Antibody Fv variants against a Burkholderiaceae transcriptional regulator

The target is a transcriptional regulator from Burkholderiaceae, or possibly one domain of it: MNRTIRYKGYEVAPAAARLPNGLFAANLTIEKASGGPSSHAVSFDAIDFFFEEEHALAYASRWGRLWVDTHA

Starting Fv, with heavy (HC) and light (LC) chains each numbered sequentially: VH: QVQLVQSGAEVKKPGASVKVSCKASGYTLSDYLVHWVRQAPGQGLEWMGYIDPELDLTKYNEKFKGKATMTSDTSASTAYMELSSLRSDDTAVYYCARSQVLKPALDYWGQGTTVTVSS VL: DIVMTQSPSTLSASVGDRVTITCKASQSVYRNLAWYQQKPGKAPKLLISDASTLESGVPSRFSGSGSGTEFTLTISSLQPDDFATYFCQQYWGQTRTFGQGTKLEIK

The two are predicted to dock like this:
């Protein structure tokens, strides 16, 4: 499920990657929405792991918003 | 002046439950994770899990799943951990500690709550 | 779980000595490693985060280094206040884990 949000001029795209052991890795990408063709997306893989997909997605979204708050 | 103040020492019999509180001041509780760490007498430190008070989302060390229940009340700036079905080997000091969401190192700790389970 | 192994388990030293404590991880934790100091009857205190970042209010005689699987905490000139137990902690894996601790004693 793609739960991309716009936050303070950034696009935060959380994802949950299912692992062989049944866990979900919380992943995300962050991209400045107002950037031109050379805009950089920053990717964060496996910031934490959860048994439920919904938890991985929620955590990644919050993590992304906080990253924008401290790097914007 | 970030401070975490925990509830007082508890003496329990096997089979009982205990709920330890951790009151935060000097910061907004929901901006940080609250972790729980135990230290059995003369032993090292053992991470039990955390709660994200904004999301009401918990992550448990598998060892304590079913034993510990972590909750929070943001209006009271307080996190809680309840231990159920206490046994003598649950005797320990239990710490709450916070971390930033982006930086999970435990930057501030409560004073610890001693839970003694005597059989 | 990622096992954190500290060495030595006990270290005897004198005021003014340079001391080094090693922490080894059973798999890479990148730079997601913290060091804590604990005195008897007290909560642990964060010294170093992200392997080498000195926390606010921590004396500059403390330093951390390393990445991947091997990390060190160094005290450049030991002071009386530094006699304590030191723990490393990784926060890369699903379960955060601490090393077993290193007790730093007065010689």
């Amino acid at each position: 499920m793609n739960r991309t949000i716009r936050y303070k001029g950034y696009e935060v795209a959380p994802a949950a990657a299912r692992l062989p052991n049944g866990l979900f890795a919380a992943n995300l990408t962050i991209e400045k929405a107002s950037g031109g063709p050379s805009s950089h997306a920053v990717s964060f893989d496996a910031i934490d792991f959860f048994f439920e997909e919904e938890h991985a997605l929620a955590y990644a979204s919050r993590w992304g918003r906080l990253w924008v708050d401290t790097h914007a | 002046q970030v401070q975490l103040v925990q509830s007082g020492a508890e003496v329990k019999k096997p089979g009982a439950s205990v709920k330890v509180s951790c009151k935060a001041s000097g910061y907004t509780l929901s901006d940080y994770l609250v972790h729980w760490v135990r230290q059995a007498p003369g032993q090292g430190l053992e991470w039990m899990g955390y709660i994200d008070p904004e999301l009401d989302l918990t992550k448990y060390n598998e060892k304590f799943k079913g034993k510990a229940t972590m909750t929070s009340d943001t209006s009271a700036s307080t996190a809680y951990m309840e231990l159920s079905s206490l046994r003598s080997d649950d005797t320990a000091v239990y710490y709450c500690a916070r971390s930033q969401v982006l930086k999970p190192a435990l930057d501030y700790w409560g004073q610890g709550t001693t839970v003694t389970v005597s059989s | 779980d990622i096992v954190m192994t500290q060495s030595p388990s006990t270290l005897s030293a004198s005021v003014g000595d340079r001391v080094t404590i090693t922490c080894k991880a059973s798999q890479s934790v990148y730079r997601n490693l913290a060091w804590y100091q604990q005195k008897p009857g007290k909560a642990p205190k964060l010294l170093i985060s992200d392997a080498s970042t000195l926390e606010s209010g921590v004396p500059s005689r403390f330093s951390g280094s390393g990445s991947g699987t091997e990390f060190t905490l160094t005290i450049s000139s030991l002071q009386p206040d530094d006699f304590a137990t030191y723990f490393c902690q990784q926060y890369w894996g699903q379960t955060r884990t601490f090393g077993q601790g290193t007790k730093l004693e007065i010689k």

All structures and binding outcomes here are computed predictions, not measurements.

Round 1. Tyrosines in place of both HC Glu54 and LC Arg96 put predicted binding below that of the starting Fv, which remains the working design. Glu54 forms salt bridges to target Arg62 and Arg65, and Arg96 to target Asp48. Tyrosine can form none of these, but the variant has no reliable pose, and this round alone cannot apportion the loss.

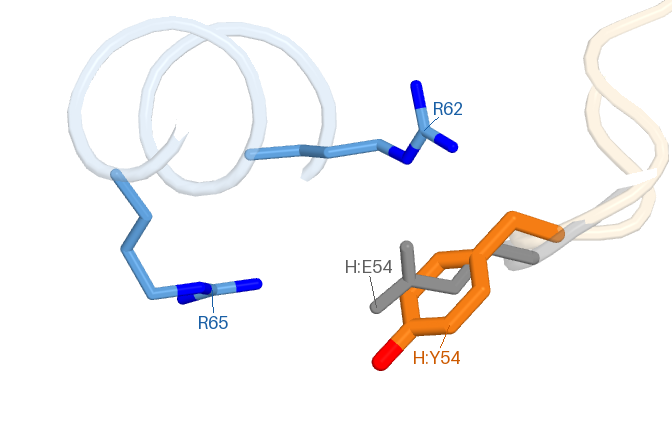
Tyrosine (orange) in place of HC Glu54 (gray), beside target Arg62 and Arg65 (blue). Here and below, any dashes link polar atoms that lie close in one sampled model; a bond that most other predictions lack is treated as absent in the text.

Round 2. With proline in place of HC Tyr50 and alanine in place of HC Asp52, predicted affinity falls sharply. Tyr50 hydrogen-bonds to target Asp48 and rests against target Tyr59, while Asp52 pairs with target Arg62. The variant cannot be placed with confidence; losing either polar group may be responsible, as may backbone strain from proline.

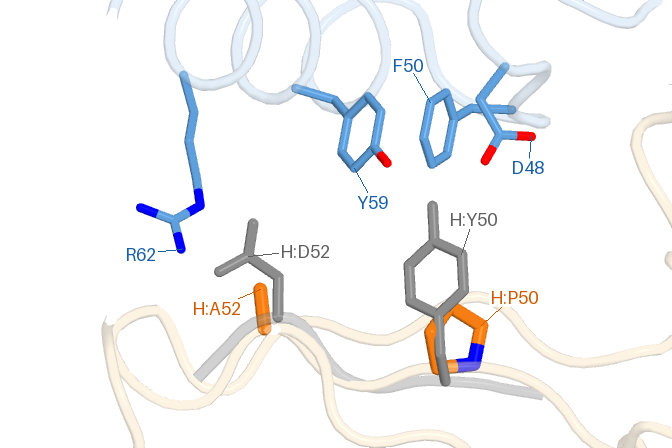
Proline and alanine in place of HC Tyr50 and Asp52, overlaid on the earlier pose near target Asp48, Tyr59 and Arg62.

Round 3. The variant with isoleucine in place of HC Leu102 has lower predicted affinity. Leucine lies against Trp63 and Leu66 on a target helix, whereas its isomer yields no dependable pose. Branching next to the backbone may fit this surface poorly.

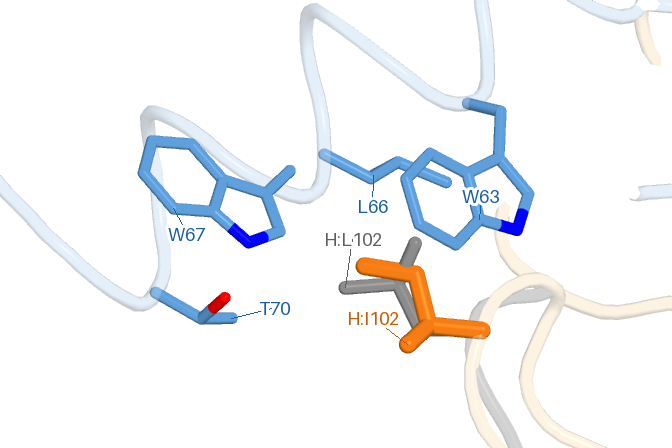
Isoleucine in place of HC Leu102, with target Trp63, Leu66 and Trp67.

Round 4. With lysine in place of HC Leu102, the complex shows impaired binding in the model. Its geometry is uncertain, but a charge probably suits target Trp63 and Leu66 less well than leucine's hydrocarbon does.

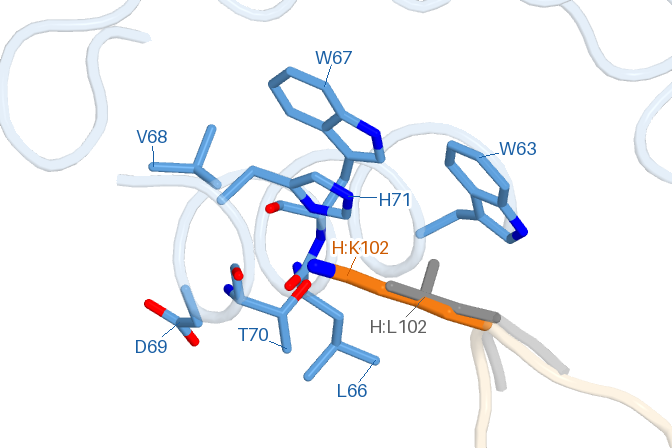
Lysine in place of HC Leu102, overlaid on the earlier pose near target Trp63, Leu66 and Trp67.

Round 5. Tyrosine in place of HC Glu54, alone, ranks above the working design in predicted binding and is carried forward. The salt bridges to target Arg62 and Arg65 disappear, but packing against Arg62 persists, and HC Leu55 gains contact with target Tyr59. An aromatic ring against arginine may be worth more here than the ion pairs. The loss in round 1 therefore points to the replacement of LC Arg96.

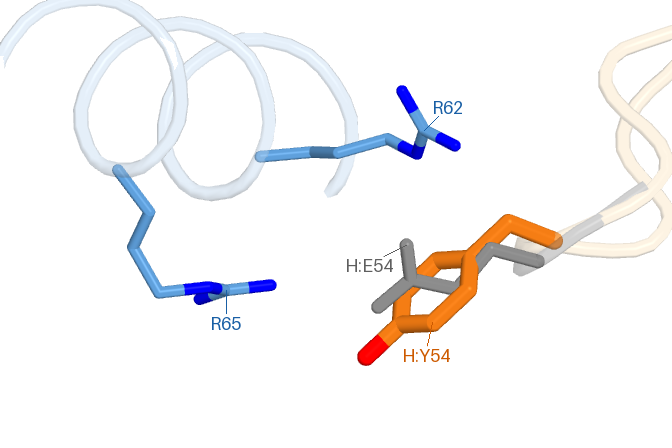
Tyrosine in place of HC Glu54, with target Arg62 and Arg65.

Round 6. With glutamine in place of HC Tyr54, computed affinity decreases, so tyrosine stays. Glutamine still touches target Arg62, though elsewhere HC Glu62 parts from target Phe51. Since both glutamate and glutamine trail tyrosine, the advantage seems to lie in the ring rather than in removing a charge.

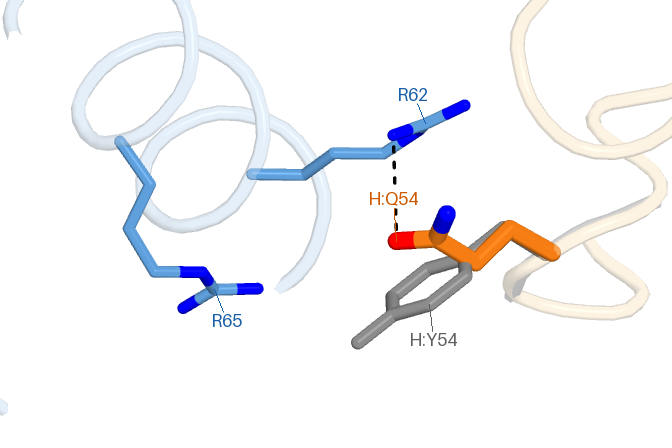
Glutamine in place of HC Tyr54, with target Arg62 and Arg65.

Round 7. The variant with isoleucine in place of HC Thr58 and leucine in place of HC Val101 has higher predicted affinity and becomes the working design. Valine touches target Trp63 and Leu66; leucine packs against target Tyr59, Arg62 and Leu66 and makes a backbone hydrogen bond to Trp63. HC Leu55 loses its contact with target Tyr59. Neither residue at HC 58 steadily meets the target, so leucine's reach is a plausible explanation, but the replacements are not tested separately.

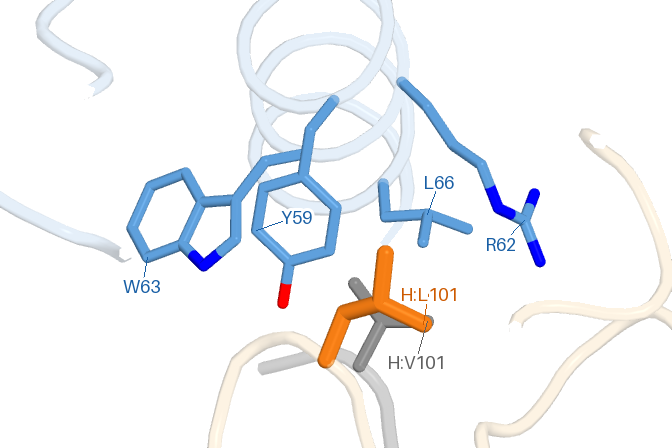
Leucine in place of HC Val101, with target Tyr59, Arg62, Trp63 and Leu66.

Round 8. With tryptophan in place of HC Leu102, modelled binding is severely impaired. Leucine by now contacts target Trp63, Leu66 and Trp67. No reliable pose emerges for tryptophan, whose indole is probably too bulky for this space.

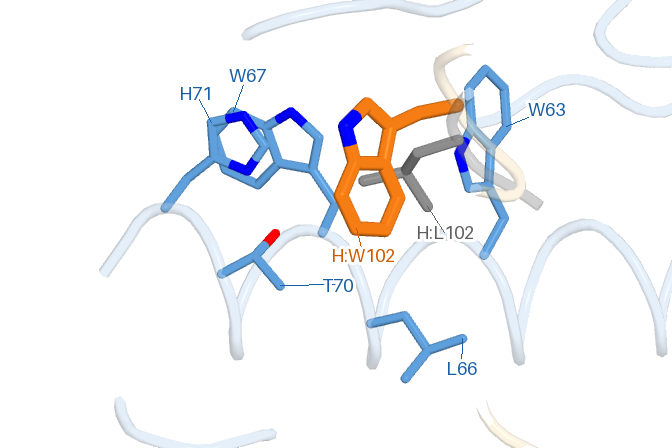
Tryptophan in place of HC Leu102, with target Trp63, Leu66 and Trp67.

Round 9. Tyrosine in place of HC Lys59 puts predicted binding far below the working design. Lysine lies along target Asp48, forms a salt bridge with it and hydrogen-bonds to the backbone of target Phe49. The variant's pose is unresolved, but a neutral, rigid ring is unlikely to serve both partners.

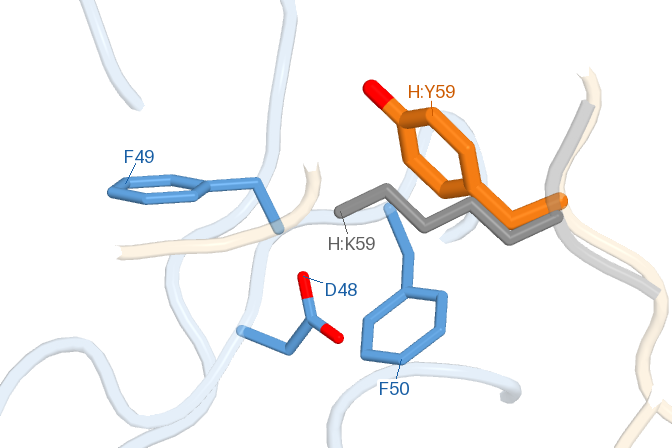
Tyrosine in place of HC Lys59, overlaid on the earlier pose near target Asp48, Phe49 and Phe50.

Round 10. With methionine in place of HC Leu102, predicted affinity is roughly maintained, and leucine stays. Both contact target Trp63, Leu66 and Trp67. They share moderate size, nonpolar character and an unbranched beta carbon, a combination that isoleucine, lysine and tryptophan each lack and that this site appears to prefer.

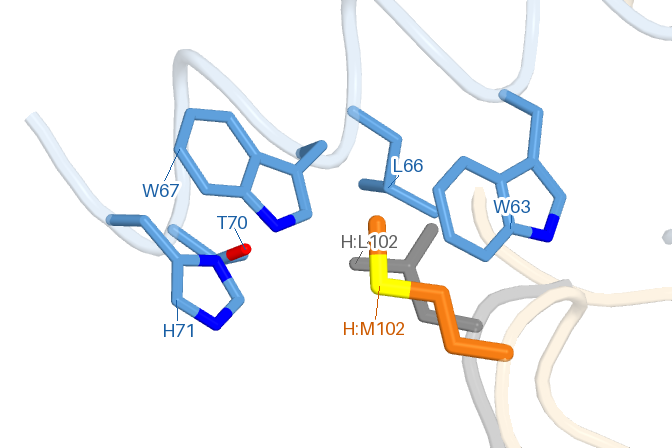
Methionine in place of HC Leu102, with target Trp63, Leu66 and Trp67.

Round 11. The variant with threonine in place of HC Val34 has similar computed affinity and is not adopted. Neither residue makes lasting contact with the target. HC Leu55 regains target Tyr59, without evident benefit.

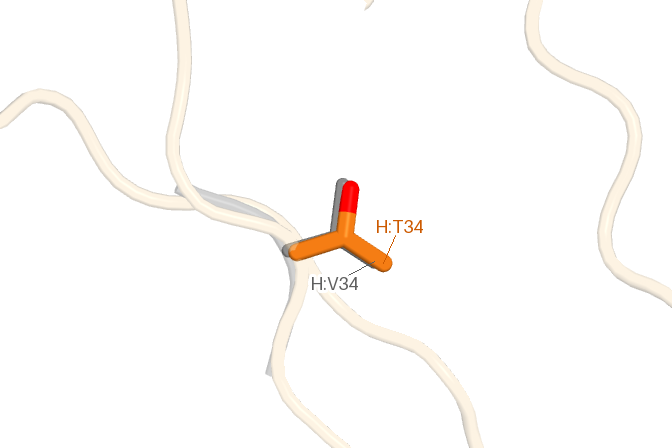
Threonine in place of HC Val34, with no target residue near enough to be drawn.

Round 12. With tryptophan in place of HC Tyr50, the complex shows much weaker predicted binding. The indole packs against target Phe50 and Tyr59, but the hydrogen bond to target Asp48 is gone, and LC Trp92 loses contact with target Ala46. Added packing apparently cannot make up for the tyrosine hydroxyl, which is also missing in round 2.

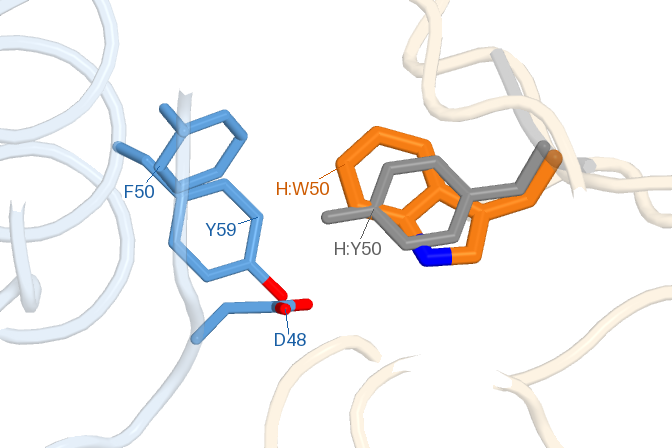
Tryptophan in place of HC Tyr50, with target Asp48, Phe50 and Tyr59.

Round 13. Tyrosine in place of LC Gln94 ranks far above the working design in predicted binding and is kept. It retains glutamine's contacts with target Leu23 and Phe49 and adds target Phe51. This nonpolar patch presumably prefers a hydrophobic partner to an amide. HC Lys59 stops packing against target Asp48 but keeps the salt bridge.

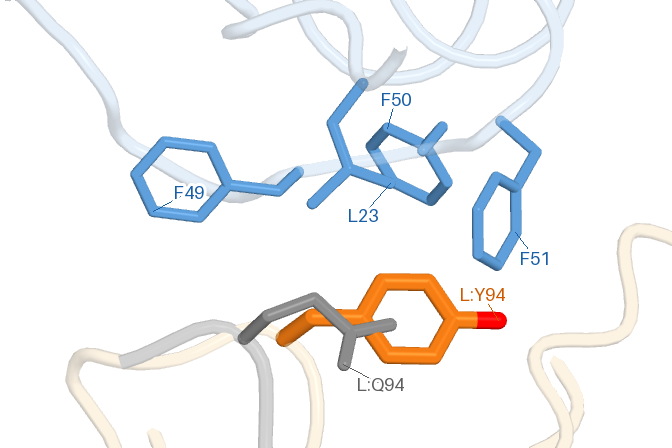
Tyrosine in place of LC Gln94, with target Leu23, Phe49 and Phe51.

Round 14. With valine in place of LC Tyr94, expected affinity is about the same, and tyrosine stays. Valine also reaches target Leu23, Phe49 and Phe51, suggesting that nonpolar coverage matters more than aromaticity. Elsewhere, HC Leu33 meets target Tyr59, and HC Asp52 loses its packing against target Arg62.

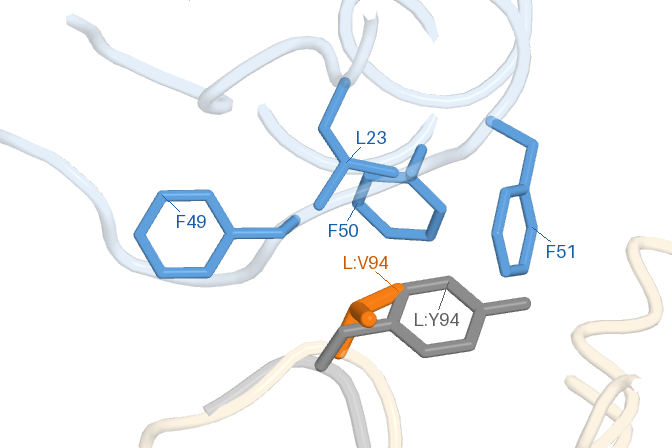
Valine in place of LC Tyr94, with target Leu23, Phe49 and Phe51.

Round 15. The variant with phenylalanine in place of HC Leu101 has lower predicted affinity. The ring preserves leucine's contacts and adds packing against target Trp63. However, HC Asp52 no longer packs against target Arg62, nor HC Leu102 against target Leu66, so the larger side chain may be crowding its neighbours.

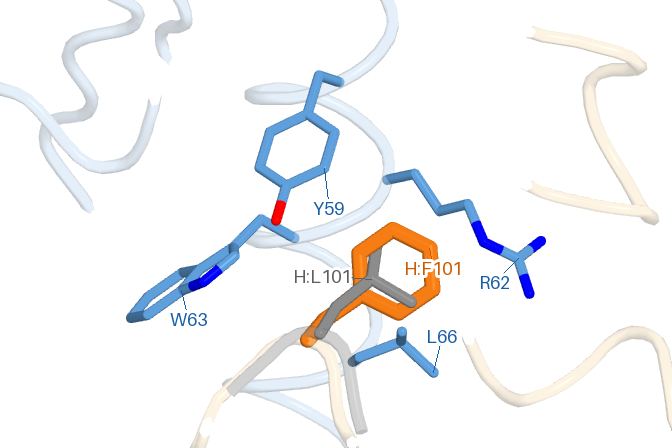
Phenylalanine in place of HC Leu101, with target Tyr59, Arg62, Trp63 and Leu66.

Round 16. With arginine in place of HC Leu55 and aspartate in place of HC Leu101, modelled binding is greatly impaired. Leu55 rests on target Ala58 and Arg62, and Leu101 on target Tyr59, Arg62 and Leu66. Charge could be costly at either packing site, but there is no trustworthy pose, and the effects cannot be separated.

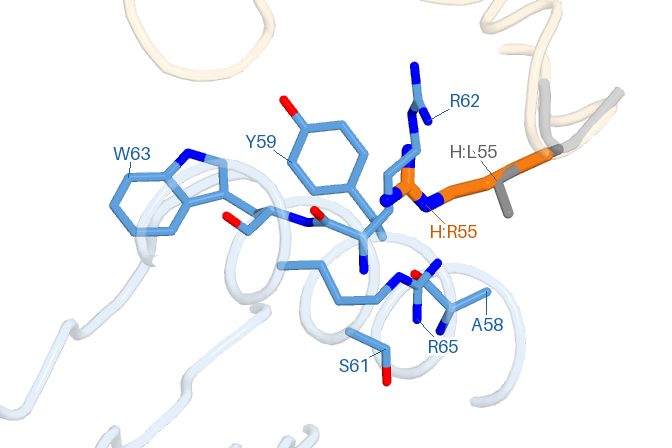
Arginine in place of HC Leu55, overlaid on the earlier pose near target Ala58, Tyr59 and Arg62.

The best design is that of round 13, which carries HC Tyr54, Ile58 and Leu101 and LC Tyr94. It is predicted to bind far better than the start, through a confidently modelled interface.

Its sequence: VH: QVQLVQSGAEVKKPGASVKVSCKASGYTLSDYLVHWVRQAPGQGLEWMGYIDPYLDLIKYNEKFKGKATMTSDTSASTAYMELSSLRSDDTAVYYCARSQLLKPALDYWGQGTTVTVSS VL: DIVMTQSPSTLSASVGDRVTITCKASQSVYRNLAWYQQKPGKAPKLLISDASTLESGVPSRFSGSGSGTEFTLTISSLQPDDFATYFCQQYWGYTRTFGQGTKLEIK

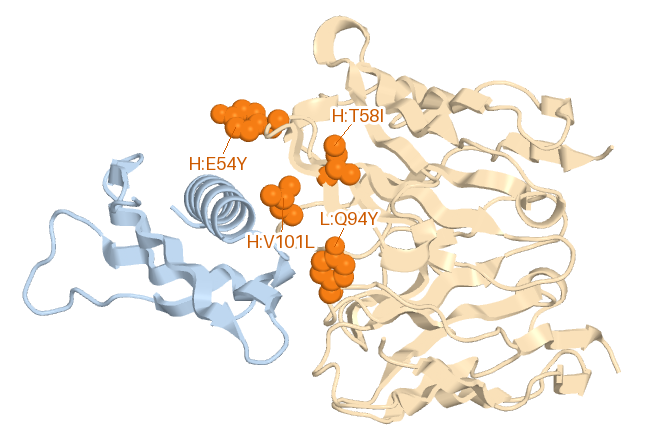
The final complex, with the target pale blue, the binder pale orange and side chains that differ from the start as orange spheres.

The predictions favor a binder that joins specific polar contacts to well-fitted nonpolar packing. Target Asp48 is best served by the hydroxyl of HC Tyr50 and the positive charges of HC Lys59 and LC Arg96. Target Arg62 takes a salt bridge from HC Asp52, a backbone hydrogen bond from HC Ser30, and packing from HC Leu55 and an aromatic ring at HC 54. The helical face around target Trp63 and Leu66 suits medium-sized hydrophobic residues: leucine at HC 101, and leucine or methionine at HC 102. The patch of target Leu23, Phe49 and Phe51, site of the largest predicted gain, favors tyrosine or valine at LC 94. The predictions argue against replacing the partners of target Asp48, placing glutamine at HC 54 or LC 94, putting large aromatics at HC 101 or 102, and introducing beta branching or positive charge at HC 102.